The target was a Spirochaetota protein containing a transcriptional coactivator p15 (PC4) C-terminal domain, and the sequence used may be just one domain of it.

Target sequence: MENSQLLGKIGIDENDSQGIKEPIFITLSEFKNYKYLDIRKHYNDNGEWKPTKKGVTMNISQIDDLFEIVKNNREIIENWFKK

The binder was a nanobody (VHH), starting from: QVQLVESGGGLVQAGGSLRLSCAASGRNFNDHPMGWFRQAPGKEREIVGAIAGGIPQTYYADSVRGRVTISRDYAQNTVYLQMNSLKPEDTAVYYCAADREPGPILYYRAEDYDYWGQGTQVTVSS

Here is the predicted structure of the unmutated complex.
Amino acid sequence: MENSQLLGKIGIDENDSQGIKEPIFITLSEFKNYKYLDIRKHYNDNGEWKPTKKGVTMNISQIDDLFEIVKNNREIIENWFKK
Amino acid sequence: QVQLVESGGGLVQAGGSLRLSCAASGRNFNDHPMGWFRQAPGKEREIVGAIAGGIPQTYYADSVRGRVTISRDYAQNTVYLQMNSLKPEDTAVYYCAADREPGPILYYRAEDYDYWGQGTQVTVSS
């Protein structure tokens, strides 16, 4: 029974010289009729990616809010990282 | 307030069987990931197996695969570890662990679990 769908991985590069050990997986999942987006660090165990407890789940409303916050504050975020 | 209490340990001859129980109280853990770990003297605690919250998905370490089964009694808020074909190498203190958060996820590392029982000794003689 597969109630999950991997949408993407953040911090994985096929030519990975960056040394990222816990990339973030973005997964659609369902539990007890709750559908959610899972944003979660994973680690590699002998070629198999396994989840950590470092993650959050979001419903569609929370996803929309996150998108708007990041979009509306893009300049602030960019300036933060230039410091 | 939350307690996990292991029972069913003891002395058994090689080739024998034991069923360990982990009775949970203070909160219902039927929907929470749970795991069985063991620690032999001088060794780090290692996973034996795990069960996801709310679904019958399980994981077993290679060293015990085919010899152990994890199951739940939902009515009694209890998880079992059935161990068969026991070997002297299985001698250890066995611990039950639970995740604070519910979810249909398997966790594999001791650091992934929040609540722990006191352990029960299993000794396998040859």

The site on the target comprised strand residues S29, E30, F31, Y36, D38, R40, Y43, K50 and P51, plus loop residues N3, K32, T52 and K53. Numbering runs sequentially along each chain, without an antibody scheme. All structures and binding effects here are model predictions, so experiments might show something different. Each trial edited the best design so far, which I call the template.

## Trial 1: Y108W

Y108 sat in the nanobody's CDR3. The starting design had no reliable placement on the target, so the tyrosine had no assignable partner. My read on Y108W was a probable loss in predicted affinity. The tryptophan variant could not be placed either, leaving no contacts to explain the drop. The starting design remained the template.

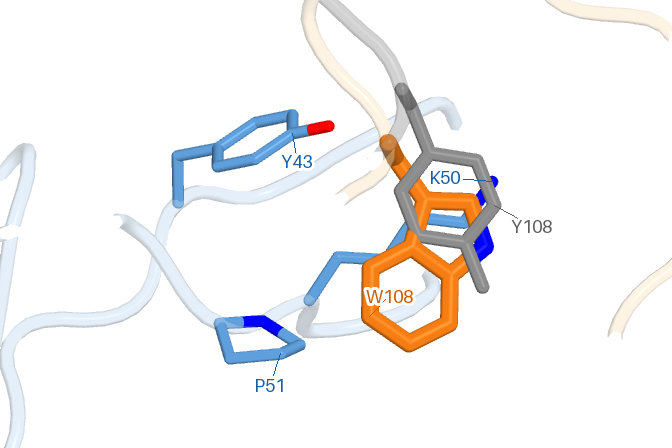
Y108W near target Y43, K50 and P51, with the old side chain gray, the new one orange and target residues blue. Dashes in these pictures mark polar contacts in a single prediction; the description keeps to bonds found in a majority of the models.

## Trial 2: P102E

P102, also in CDR3, likewise had no known partner. With P102E in place, the binder was predicted to outbind the template by a wide margin. A credible complex emerged, with E102 lying against target F31. Replacing proline may have freed the loop's backbone, and an acid plausibly suited this lysine-rich site. The variant became the template.

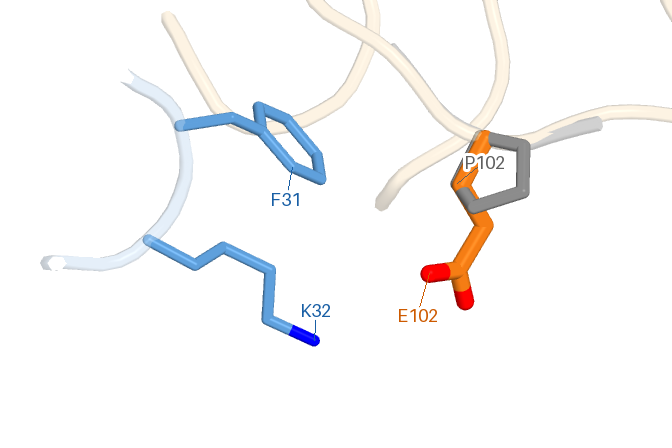
P102E beside target F31 and K32.

## Trial 3: R100E

R100 in CDR3 had no consistent contact with the target. Relative to the template, R100E seemed to disfavor the modelled complex. E100 found no partner either. Elsewhere, binder D112 gained a hydrogen bond to the backbone of target K53, while E102 came off target F31. The charge reversal may have shifted the loop indirectly, and it was dropped.

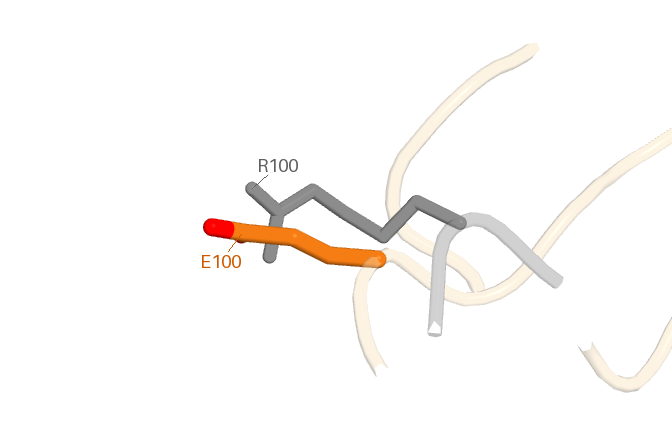
R100E, with no target residue near enough to draw.

## Trial 4: D31Y

D31 in CDR1 rested against target F31 and K32 and formed a salt bridge with the lysine. Applied to the template, D31Y disfavored predicted binding. The tyrosine still touched both residues but could not supply the charge pair. Binder E102 picked up a salt bridge to K32, which apparently did not compensate. D31 was kept.

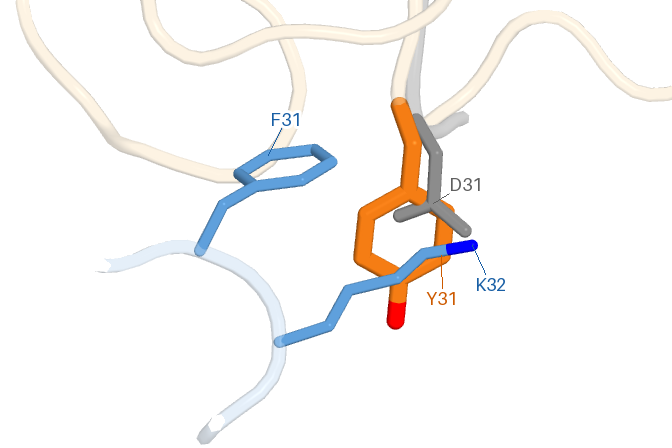
D31Y beside target F31 and K32.

## Trial 5: D31L, L106R, D112N

Binder D31 touched target F31 and paired with K32. In CDR3, L106 grazed target P51 and D112 leaned on target K53. With all three edits, the binder was expected to bind much worse, and it could no longer be placed reliably. Removing two acids and adding an arginine plausibly worked against a basic surface, though no single edit could be blamed. None was kept.

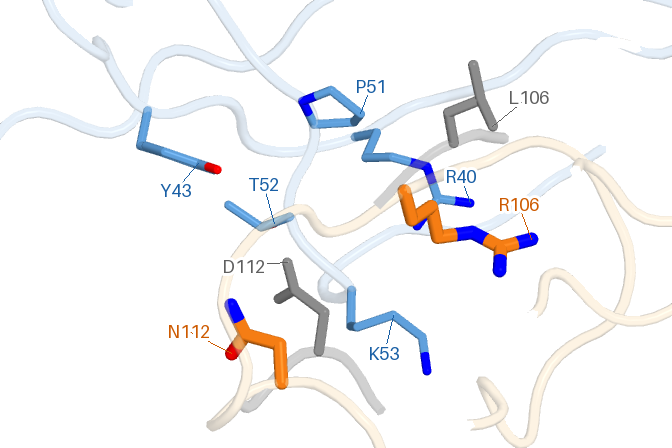
D112N and L106R overlaid on the earlier design's pose, near target R40, Y43, P51, T52 and K53.

## Trial 6: Y107T

Y107 in CDR3 lay against target K53. The calculations indicated that Y107T strongly disfavored complex formation, and they gave no dependable binding position. An aromatic ring offers a broad face to the hydrocarbon stretch of a lysine, and the short, branched threonine probably could not replace it. Y107 stayed.

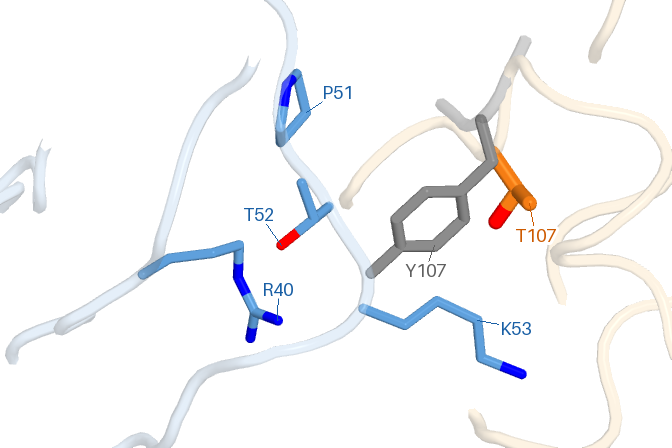
Y107T near target R40, P51, T52 and K53.

## Trial 7: D31G

Binder D31 contacted target F31 and K32, including its salt bridge to the latter. I read D31G as a large loss in predicted affinity. Glycine only brushed those residues. Binder I105 also left target R40, and binder R100 came close to the like-charged target K53, although E102 gained a bridge to K32.

Tyrosine had given up the charge, whereas glycine gave up most of the packing too, which may explain its steeper fall. The template stood.

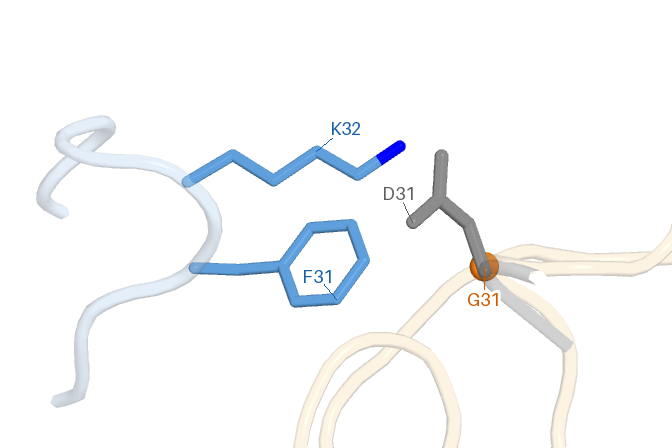
D31G beside target F31 and K32.

## Trial 8: E102D, G103R, Y108K

Within CDR3, E102 rested on target F31, G103 skimmed the same ring, and Y108 lay along target K50. With these edits in place, the modelled binder fell far short of the template and had no settled position. The set shortened the acid, added bulk near F31 and put a lysine where a ring had met K50. Any of these could have hurt, and all were discarded.

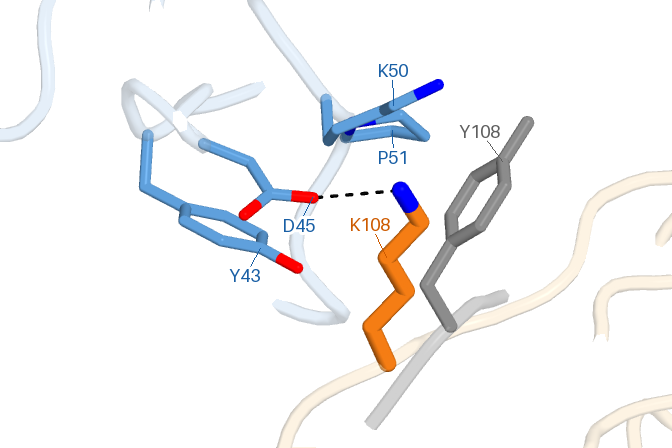
Y108K near target Y43, D45, K50 and P51.

## Trial 9: P104L

P104 in CDR3 sat against target F31. Relative to the template, P104L seemed to disfavor the predicted complex heavily. Leucine still reached F31, but binder D31 lost its contact with that ring, while E102 gained a salt bridge to target K32. Hydrophobicity alone was apparently not enough, and proline's compact ring may have held the loop in a shape that fitted around F31. P104 was retained.

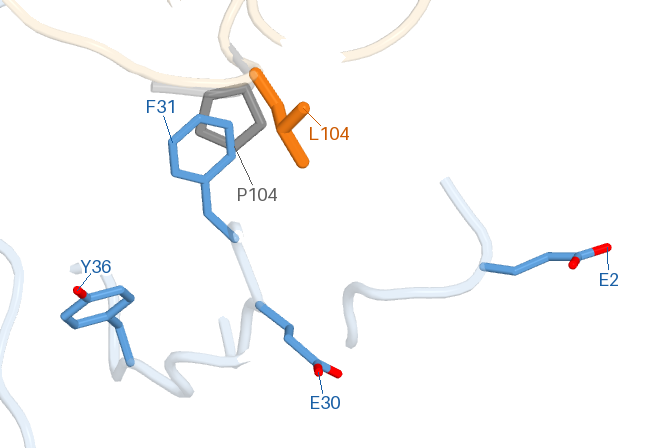
P104L near target E2, E30, F31 and Y36.

## Trial 10: D99Y, G103N, Y107N

In CDR3, D99 formed a salt bridge with target K53, Y107 lay against that same lysine, and G103 lightly touched target F31. Applied together, the edits sharply disfavored predicted binding and left no trustworthy arrangement of the complex. K53 was deprived of both a counter-charge and its original aromatic partner, a plausible cause, though the three effects could not be separated. The template was unchanged.

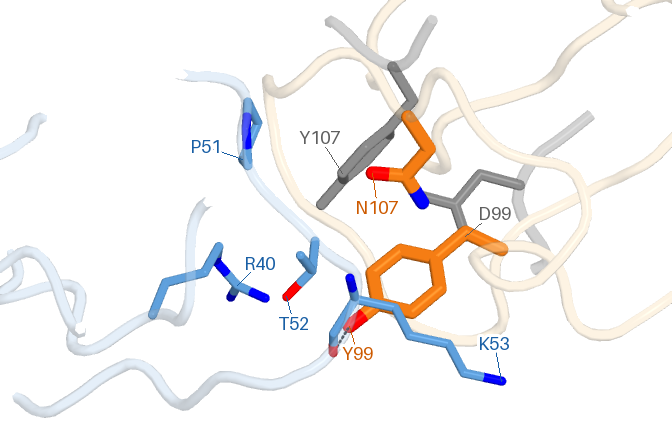
Y107N and D99Y near target R40, P51, T52 and K53.

## Trial 11: D112W

D112 in CDR3 sat against target K53. With D112W, the binder was expected to bind the target far worse, and no convincing placement remained. A small acid is a natural neighbor for lysine, so the bulky, neutral indole may have both crowded the spot and removed a useful charge. D112 stayed.

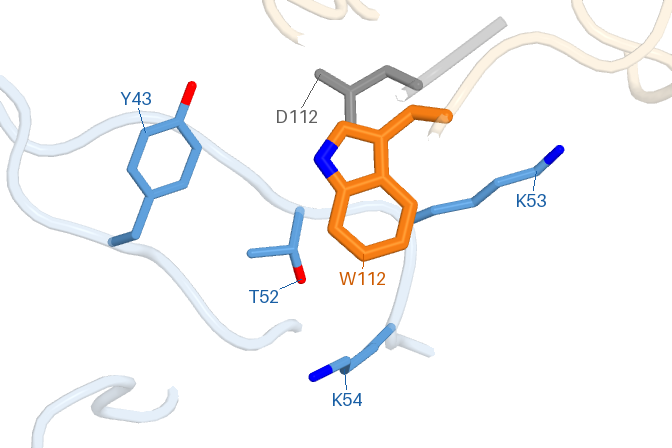
D112W near target Y43, T52, K53 and K54.

## Trial 12: G54A

G54 in CDR2 made only glancing contact with target F31. The calculations indicated that G54A disfavored complex formation, even though alanine made fuller contact with the ring. The methyl group may have crowded F31, or the loop may have needed backbone angles that glycine adopts more easily. The glycine was kept.

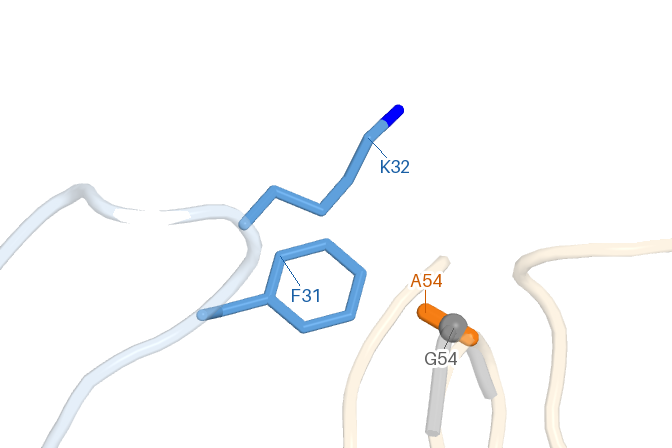
G54A near target F31 and K32.

## Trial 13: Y59N, L106I, A110P

Y59 in CDR2 and A110 in CDR3 had no lasting target contacts, and L106 in CDR3 just brushed target P51. My read on the trio was a probable gain in predicted affinity. N59 and P110 also lacked partners, and I106 still only grazed P51. Elsewhere, binder E102 gained a salt bridge to target K32 and binder D31 lost its contact with target F31.

That same exchange had accompanied P104L, so it did not explain the gain. Proline and isoleucine might have stiffened CDR3, but no edit was tested alone. All three entered the template.

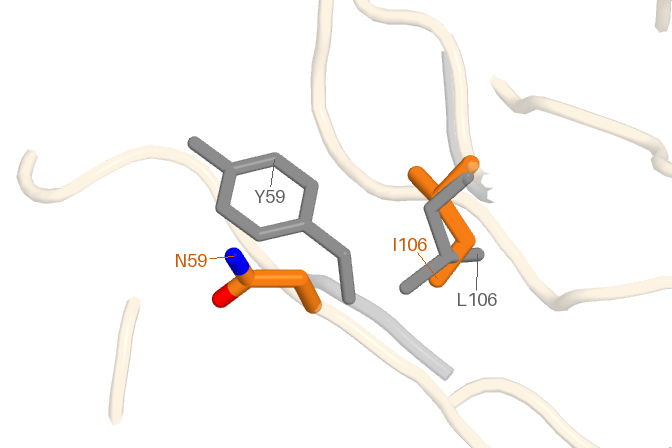
L106I and Y59N, with no target residue close enough to show.

## Trial 14: R100E

Binder R100 still had no regular partner in the updated template. With R100E in place this time, the binder appeared to roughly match the template in predicted binding. E100 made no stable contact, and E102 lost its salt bridge to target K32. The earlier penalty thus seemed to depend on the surrounding sequence, but extra acid here helped in neither setting. R100 remained.

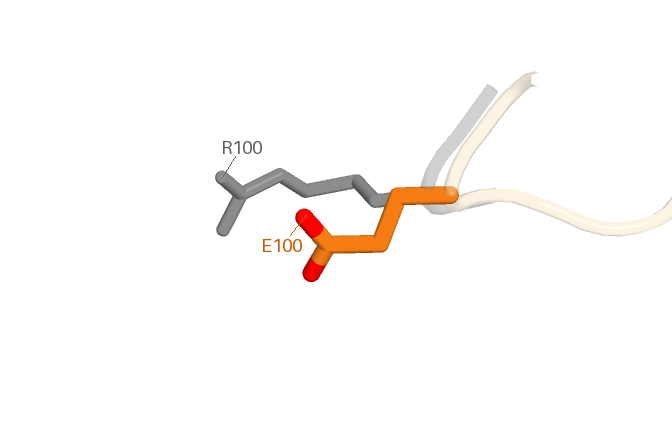
R100E, with no target residue within drawing range.

## Trial 15: G53A, E102G, P104R

G53 in CDR2 skimmed target F31. In CDR3, E102 and P104 both lay against that ring, and E102 also paired with target K32. Relative to the template, the three edits seemed to strongly disfavor the modelled complex, which lost any well-defined arrangement. They disturbed the surroundings of F31 together and removed an acid beside K32, so individual blame was unclear. None was carried forward.

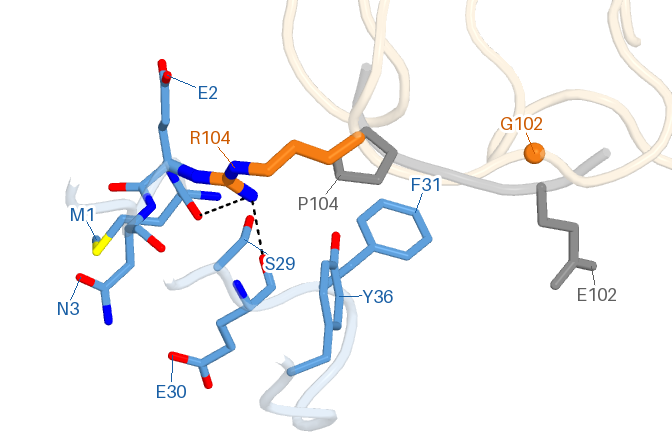
P104R and E102G near target N3, S29, E30, F31 and Y36.

## Trial 16: G53V

Binder G53 had only a light touch on target F31. Applied to the template, G53V disfavored predicted binding. Valine pressed more fully against the ring, much as alanine had at position 54. Both results suggested that this CDR2 turn needed the room or flexibility of glycine more than additional contact. G53 stayed.

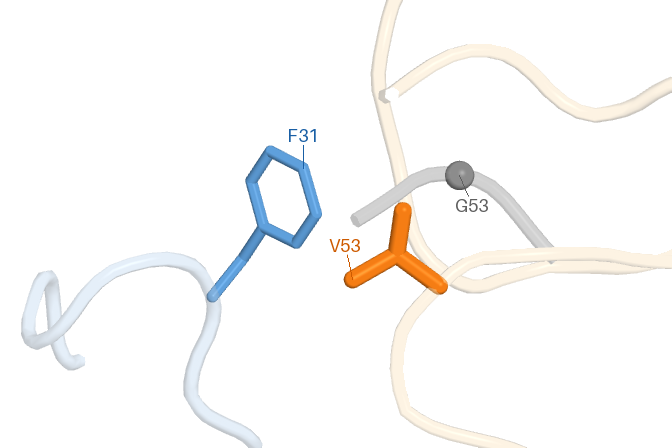
G53V beside target F31.

## Trial 17: E111K

E111 in CDR3 had no persistent contact with the target. With E111K, the binder was expected to bind better. K111 had no persistent partner either, so the contacts did not explain the improvement. An effect on the loop's own conformation was possible, but that is a guess. The edit joined the template.

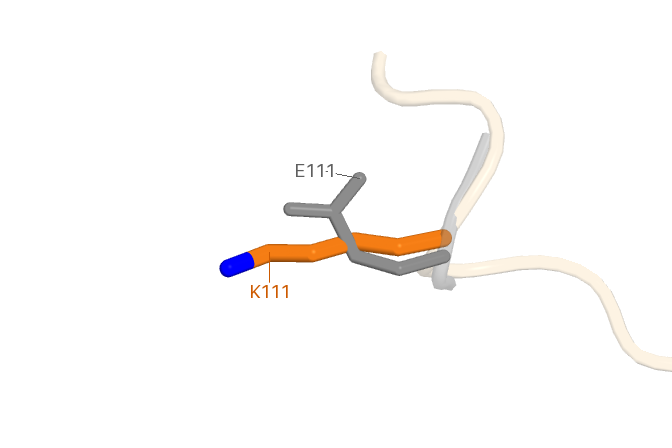
E111K, with no target residue near enough to appear.

## Trial 18: Y107F, Y108F, R109E

In this stretch of CDR3, Y107 lay across target P51, T52 and K53, Y108 against target K50, and R109 against target Y43. The calculations indicated that the combined edits disfavored complex formation. Both phenylalanines kept the tyrosines' contacts, and E109 hydrogen-bonded to Y43 in place of arginine's packing. The missing hydroxyls or the charge reversal could have been responsible. The template was retained.

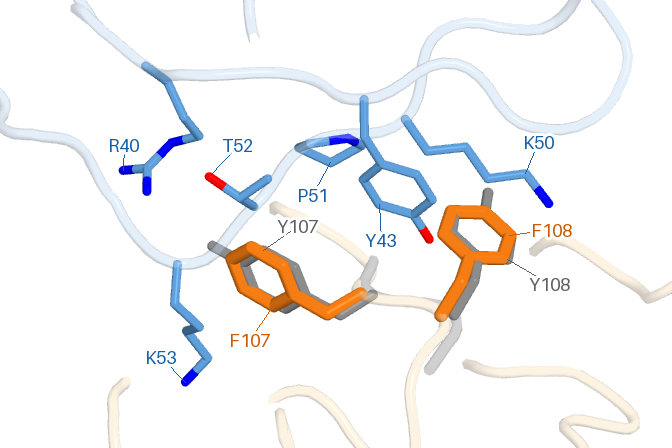
Y107F and Y108F near target R40, Y43, K50, P51, T52 and K53.

## The resulting design

The best design came from trial 17 and carried Y59N, P102E, L106I, A110P and E111K. It was predicted to bind far better than the start, with moderate confidence in the interface.

Its sequence: QVQLVESGGGLVQAGGSLRLSCAASGRNFNDHPMGWFRQAPGKEREIVGAIAGGIPQTNYADSVRGRVTISRDYAQNTVYLQMNSLKPEDTAVYYCAADREEGPIIYYRPKDYDYWGQGTQVTVSS

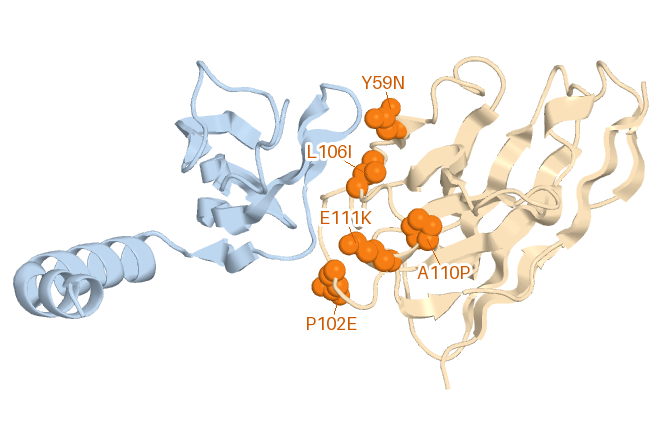
The whole final complex, with the target pale blue, the binder pale orange and side chains changed from the start as orange spheres.

## What the predictions favor

Around target F31 and K32, the predictions favor acids at binder positions 31 and 102. In the final model, both D31 and E102 touched the ring and formed salt bridges with the lysine. They also favor proline at 104 against F31, and glycines at 53 and 54 beside it.

Target K53 appeared to want both acids and a ring. Binder D99 supplied a salt bridge, D112 touched it and made a backbone hydrogen bond, and Y107 covered it along with P51 and T52. The remaining contacts came from binder I105 on target R40 and P51, Y108 on K50, and R109 on Y43. The evidence for those side chains, and for D99, was thinner, since none was changed alone in a well-placed complex.

The predictions argue against removing the acids that face K32 and K53, shrinking Y107, or adding bulk at 53, 54, 104 or 112. They do not support a blanket rule of adding negative charge, since R100E never helped and E111K did. For this target, they favor acids that actually reach a lysine, an aromatic ring over K53, and compact residues around F31.